Scientist: The target is a ricin B lectin domain-containing protein from Amycolatopsis azurea. The site mixes hydrophobic side chains, charged groups and strand backbone, so a binder has to cover greasy surface while finding partners for the polar atoms it buries.

The target sequence is: MASTPDLCVTEGREHTGHYGSAIAVLRPCTQRGLPRMVIQPVGTELATIKWEHPAYQVMGCLTVLHIQPVENMLEPQEKCDNSDPDQLFRIERVRDRSYRLRTPDTGLCLGLRDNLIAVDTEALRKPCATEPDQEFLIELNIDG

The starting minibinder, 65 residues long, is: SDDDDDDDDSLDIYEILLLIVEEAKERDGGIDYEIYVYKDDDGNIIYEIIADDDEFTFIIRAVPR

Here is the predicted structure of the unmutated complex.
Amino acid sequence: MASTPDLCVTEGREHTGHYGSAIAVLRPCTQRGLPRMVIQPVGTELATIKWEHPAYQVMGCLTVLHIQPVENMLEPQEKCDNSDPDQLFRIERVRDRSYRLRTPDTGLCLGLRDNLIAVDTEALRKPCATEPDQEFLIELNIDG
Amino acid sequence: SDDDDDDDDSLDIYEILLLIVEEAKERDGGIDYEIYVYKDDDGNIIYEIIADDDEFTFIIRAVPR
Repeated sequence: MASTPDLCVTEGREHTGHYGSAIAVLRPCTQRGLPRMVIQPVGTELATIKWEHPAYQVMGCLTVLHIQPVENMLEPQEKCDNSDPDQLFRIERVRDRSYRLRTPDTGLCLGLRDNLIAVDTEALRKPCATEPDQEFLIELNIDG
Repeated sequence: SDDDDDDDDSLDIYEILLLIVEEAKERDGGIDYEIYVYKDDDGNIIYEIIADDDEFTFIIRAVPR
């Protein structure tokens, strides 16, 4: 039985190294300097996910990318647009404390590259399935 | 209205956030949140969650295997 550290969605680098900006990856939850995340409702059904980087105090909205090599990966972008379907998520309860994140009207869900629940694995949009890499714990950050 | 078996299992975003807040209160009862629940003019149930500092921050964590 492998001992796996708790892994959090946070800033990291795409694995080939060819993309110049930070994207969403898994890193240890005990890592210092993790961005503060805000889940902001849009209407009654959807939300944006915003990152506030502690060093810059700039909020970016998590945005689905459409460019190689980061197709379907996610990047916090400073332009937030509540009408942009690439920035909107439906958060769906799966079981106690675990959730699936869908992009609306796409049949696609947030998951992990190659189904890997490991450090530095990119989060990306993939066909929705009942797989462990598409289920996330969402918890209130109370260590204020 | 939906004819599928699961139409009443769908939670709106505010109900989801309420579940997350309630789970946090179970873990740490010293957290002060104000939760307002009311119906709007169309009969929708609205949840407003307010804390002292005006923002909620969250952690999104992969489910351990």

Colleague: Every structure and effect on binding here is a computed estimate, with no experiment behind it. In the starting model, the binder's first helix lies across target P41, I91 and Y99, while its third strand forms backbone hydrogen bonds with target strands on both sides.

Scientist: Binder V63, just past that strand, rests against target E135, F136 and L137. With V63->A, is predicted binding tightened or loosened?

Colleague: Seemingly neither, so the starting design remains the running best. Alanine gives up F136 and L137 but still touches E135 and gains a backbone hydrogen bond to it. The new bond may offset the lost packing, or that packing may matter little.

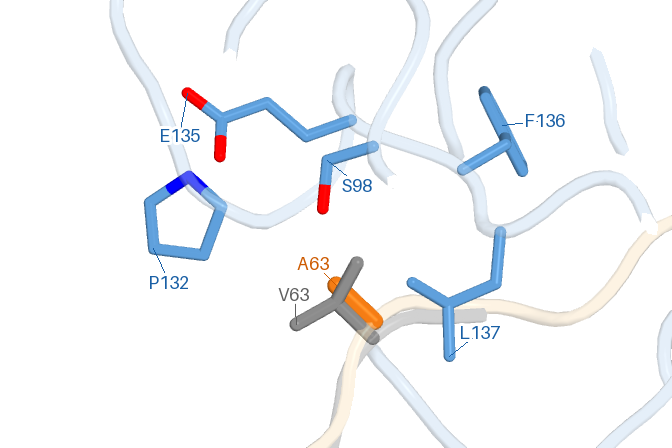
V63->A near target E135, F136 and L137, with the old side chain gray, the new one orange and target residues blue. Only one of the repeated predictions is pictured each time, with dashes for its possible hydrogen bonds; some don't hold up in repeat predictions, and the text doesn't count them.

Scientist: In the binder's helix, I20 contacts target Y99, I138 and E139. In its third strand, I60 bonds to the backbone of target V9 and packs against V9, M37 and F136. Would you expect I20->F with I60->Y to help engagement?

Colleague: No, the pair should hinder it, and we keep the running best. The model can no longer place the binder with confidence. Aromatic rings may be too bulky where isoleucines fit, though this trial cannot say which mutation is responsible.

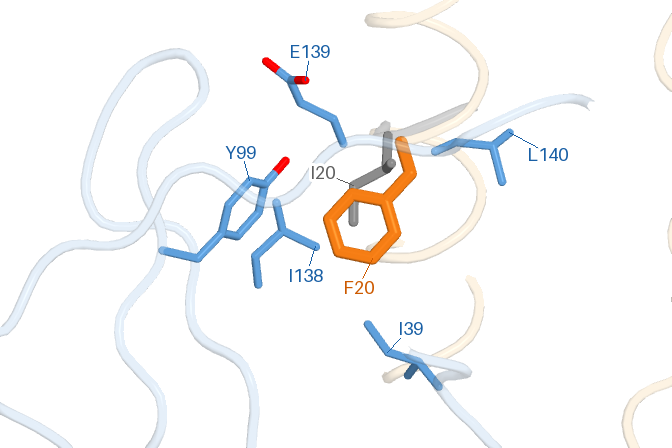
I20->F with target I39, Y99, I138, E139 and L140.

Scientist: Binder R61, also in that strand, forms salt bridges with target D6 and E139, touches C8, C29 and L137, and bonds to the L137 backbone. How does binding shift, if at all, with R61->K?

Colleague: It is predicted to shift upward, and K61 joins the running best. Lysine keeps all those interactions and also packs against E139. Perhaps its smaller charged tip fits more easily between the two acids. Elsewhere, binder Y33 and I35 reach target I142 and L140, respectively, which may contribute.

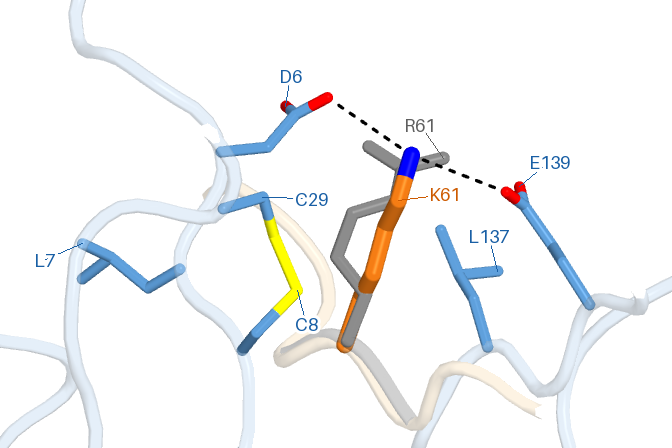
R61->K with target D6, C8, C29, L137 and E139.

Scientist: In a binder loop, F56 lies against target L140 and I142. Is the F56->R variant predicted to be the better binder?

Colleague: Yes, predicted better, so R56 is carried forward. Arginine only grazes target L140, N141, I142 and G144, which hardly explains the gain. Binder Y33 and I49 now contact L140, so they may take over the ring's job while arginine suits a position near solvent and the target's acidic tail.

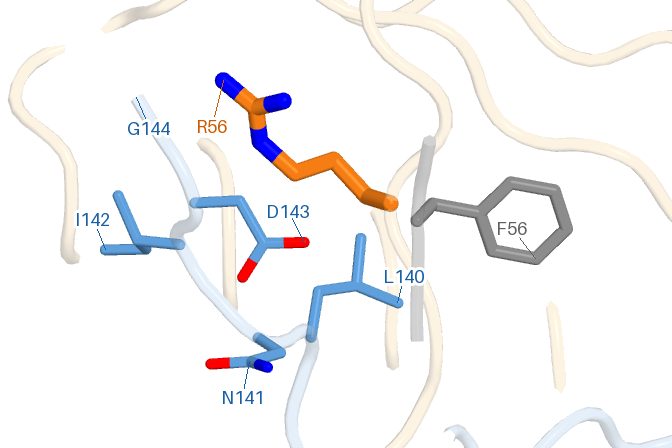
F56->R beside target L140 through G144.

Scientist: Binder A24, in the helix, also touches target L140. Does the A24->S variant retain less affinity than the running best?

Colleague: No, it is predicted to retain about the same, and A24 stays. Serine keeps the contact and adds a hydrogen bond to the L140 backbone. A hydroxyl has to shed water to make that bond, which may cancel the benefit.

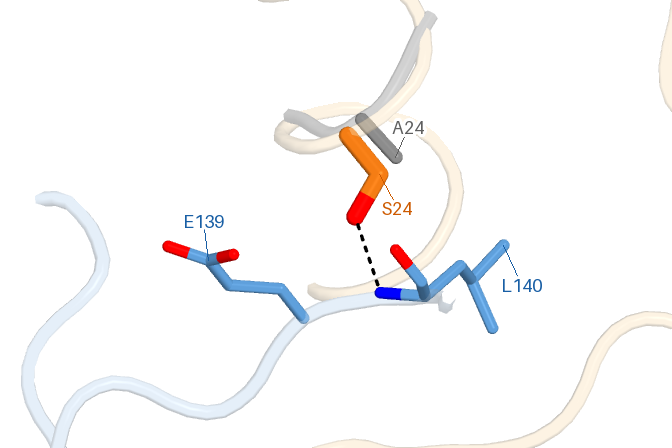
A24->S next to target E139 and L140.

Scientist: E55, in a binder loop, only brushes target R36. Rank E55->Y against the running best: which binds more strongly?

Colleague: Neither; they look equivalent in the predictions, so E55 remains. The tyrosine's backbone forms a hydrogen bond to R36, an interaction that needs no ring. This position seems to depend little on which of the two side chains it carries.

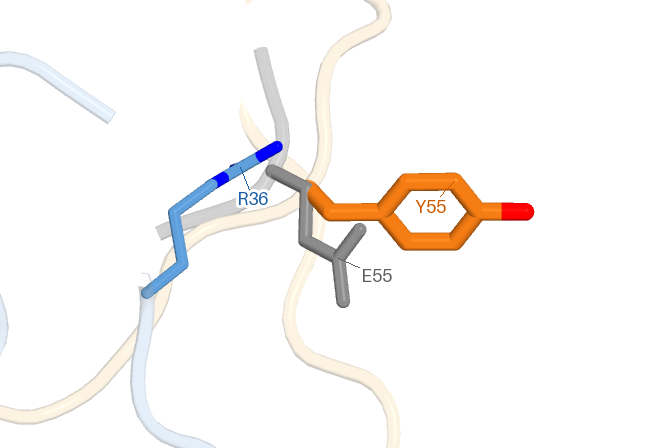
E55->Y next to target R36.

Scientist: Binder D12, just before the helix, touches target T44, and binder R56 skims the target's tail. With D12->T and R56->A together, is binding tightened or loosened?

Colleague: Loosened, by the look of the model, and neither is kept. T12 still touches T44, and A56 packs against target L140. Those contacts don't account for the decline. Two charges disappear at once, and either loss could matter.

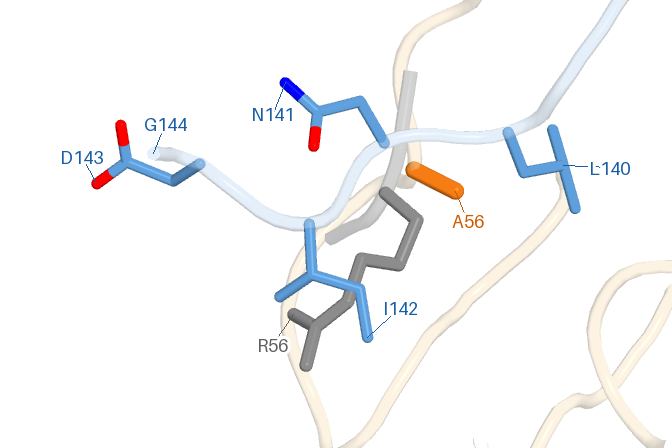
R56->A beside target L140 through G144.

Scientist: The binder's helix sets I16 against target I91 and Y99. Would you expect I16->V to help it engage the target?

Colleague: No, predicted engagement seems unaffected, and the running best stands. Valine reaches both of the same residues. A branched hydrophobic side chain one carbon smaller apparently covers this patch well enough.

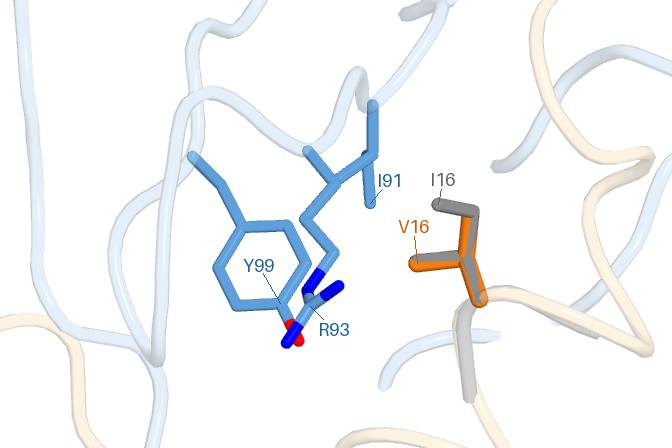
I16->V with target I91, R93 and Y99.

Scientist: Binder I49, in the second strand, touches target L140. Binder I59, in the third, touches target E139 and N141 and bonds to the E139 backbone. How does binding shift with I49->F plus I59->L?

Colleague: It shifts sharply downward in the prediction, so both isoleucines stay. F49 has no consistent target contact. L59 keeps the backbone bond and N141, but trades packing on E139 for target C8. Binder I45 and Y47 also come away from target P41. Isoleucine's beta branching favors strands, so replacing two may unsettle the sheet, but their effects can't be separated.

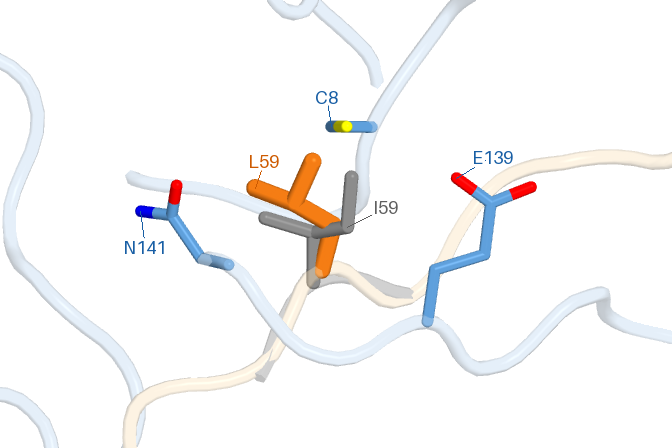
I59->L with target C8, E139 and N141.

Scientist: Back at binder D12, which touches target T44, is the D12->E variant predicted to be the better binder?

Colleague: No, predicted worse, and D12 is retained. Glutamate still touches T44, but binder Y14 and I45 lose target P41, and binder I13 loses target L46. Aspartate is good at capping the start of a helix, so it may help position the neighboring residues. That would fit the earlier decline with threonine only loosely, since threonine can cap too and came with another mutation.

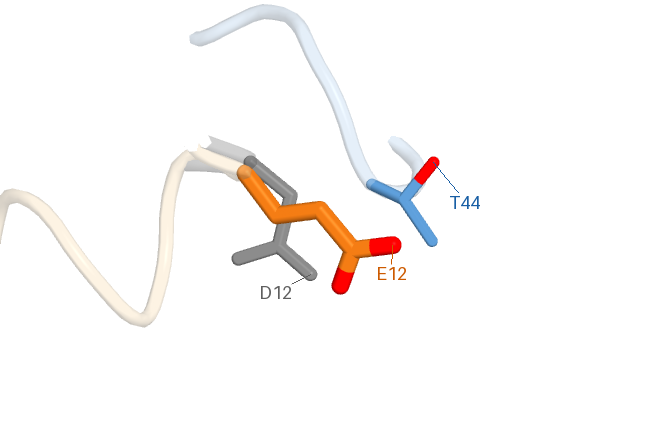
D12->E next to target T44.

Scientist: Binder A62, in the third strand, bonds to the backbone of target L7 and touches target L26. Does A62->I retain less affinity than the running best?

Colleague: Yes, far less is predicted, and alanine stays. The variant has no dependable docked arrangement. Backbone pairing probably holds this side chain so close to the target that a methyl fits, whereas isoleucine would force the strands apart.

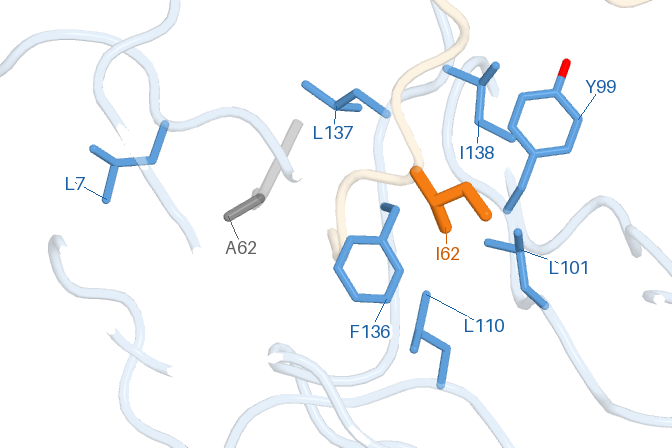
A62->I, overlaid on the earlier design's pose, with target L7, Y99, L101, F136 and I138.

Scientist: Binder I20 sits against target Y99, I138 and E139. Rank I20->S against the running best: which binds more strongly?

Colleague: The running best, by a wide predicted margin, so it stands. Serine makes only glancing contact with target R97, I138 and L140. Nearby, binder L17 loses target I39 and P41, and binder L19 loses target R93. Isoleucine likely anchors the helix on a hydrophobic patch that a small polar group cannot fill. Phenylalanine was also part of a losing pair, so shape may matter as well as greasiness.

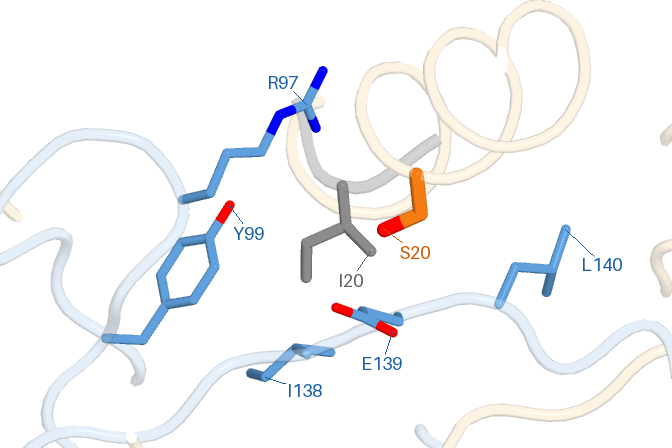
I20->S with target R97, Y99, I138, E139 and L140.

Scientist: E23 in the binder's helix touches target R97, while binder K61 bridges target D6 and E139. With E23->D and K61->V, is binding tightened or loosened?

Colleague: Greatly loosened, going by the prediction, and both are dropped. Where the binder sits becomes uncertain. Valine cannot make either salt bridge, and aspartate has less reach toward R97. Either or both could be responsible.

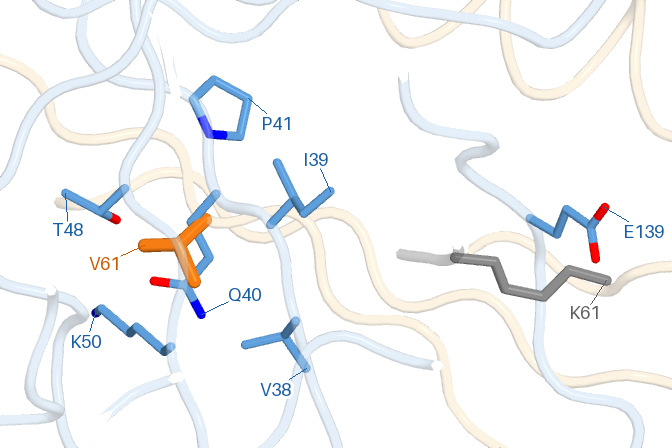
K61->V, overlaid on the earlier design's pose, with target V38 through P41, K50 and E139.

Scientist: R27, in the binder's helix, lies near the like charge of target R97. Would you expect R27->H to help engagement?

Colleague: No, it is expected to hinder it, so R27 stays. Histidine packs against R97 and should ease the repulsion, but binder I20 and I59 both lose contact with target E139. Those losses may outweigh the relief, although the contacts don't settle the cause.

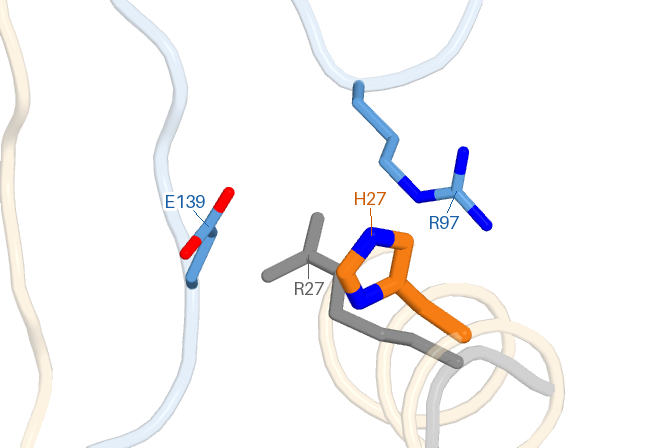
R27->H with target R97 and E139.

Scientist: Binder K61 has its salt bridges to target D6 and E139, and also touches C29 and L137. How does binding shift with K61->E alone?

Colleague: It is predicted to shift steeply downward, and lysine is kept. The model finds no convincing placement for the binder. Glutamate would put a third negative charge between two acids. Arginine and lysine both dock while the valine and glutamate variants do not, which suggests this spot needs a positive charge.

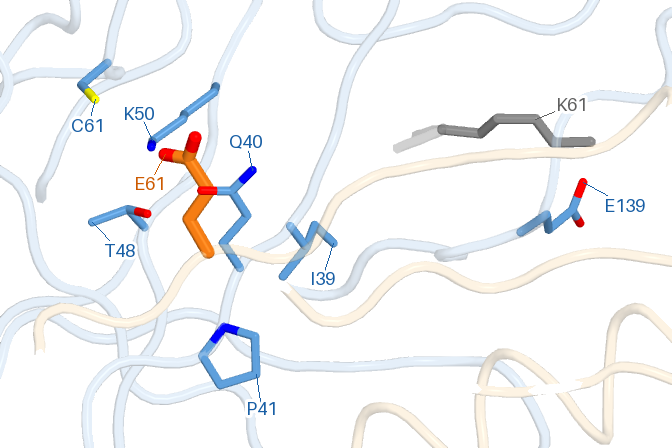
K61->E, overlaid on the earlier design's pose, with target I39, Q40, P41, K50 and E139.

Scientist: Binder R56 lightly touches the target's tail, and binder I60 nestles among target V9, M37, F136 and I138. Is R56->M with I60->E predicted to give the better binder?

Colleague: No, predicted much worse, so the running best is unchanged. Again, the complex can't be modeled reliably. Burying a carboxylate among hydrophobic residues is the likelier cause, but the methionine's share is unknown.

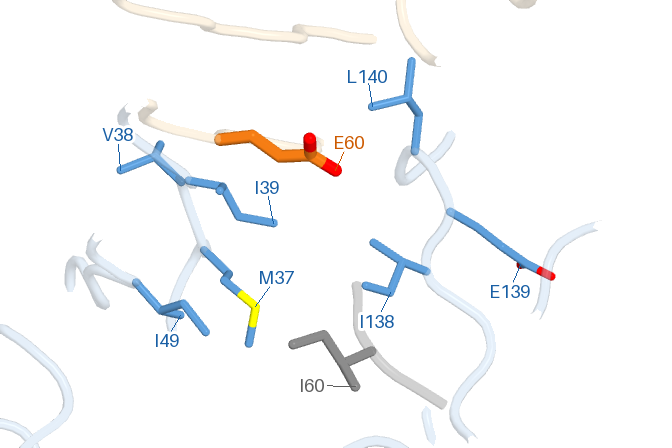
I60->E, overlaid on the earlier design's pose, with target M37, V38, I39 and I138.

Scientist: In a binder loop, Y33 contacts target L140, while the binder's terminal R65 has no lasting target contact. Does Y33->F with R65->Q retain less affinity than the running best?

Colleague: No, it is predicted to hold more, and it becomes the running best. F33 keeps the L140 contact, Q65 settles against target I117, and binder R27 gains target I142. Removing a hydroxyl and a charge may suit these hydrophobic neighbors, but neither mutation can be credited alone.

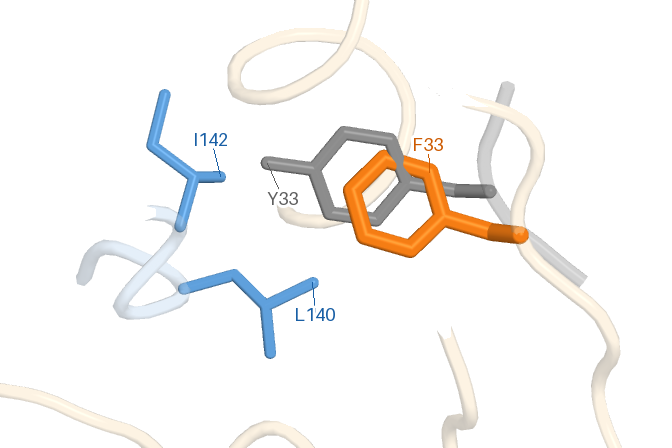
Y33->F with target L140 and I142.

Scientist: Which design comes out best overall?

Colleague: That one, carrying Y33->F, F56->R, R61->K and R65->Q. It is predicted to bind far better than the starting design, with a confidently modeled interface.

Its sequence is: SDDDDDDDDSLDIYEILLLIVEEAKERDGGIDFEIYVYKDDDGNIIYEIIADDDERTFIIKAVPQ

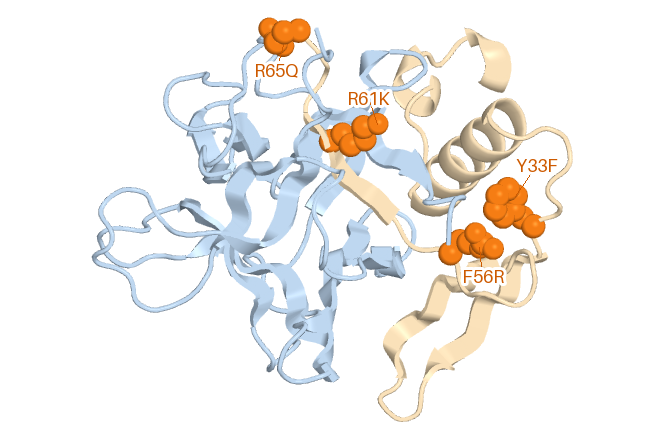
The whole final complex, with the target pale blue, the binder pale orange and side chains that differ from the start as orange spheres.

Scientist: So what does this target want from a binder?

Colleague: The predictions favor a strand, binder positions 58 to 62, that pairs with target backbone on both sides. Along it, they favor isoleucine at 60 against target V9, M37, F136 and I138, a positive charge at 61, preferably lysine, between target D6 and E139, and a small residue at 62. In the binder's helix, they favor isoleucine at 20 over target Y99 and I138, and isoleucine or valine at 16. Around the edges, they prefer binder D12, R27 and R56, with F33 and Q65 as a pair, while positions 24, 55 and 63 tolerate the substitutions tried.

They argue against an acid at 61, bulk at 62 and a small polar residue at 20. On the evidence of paired mutations only, they also discourage an aromatic or acidic residue at 60 and replacing the isoleucines at 49 and 59 together.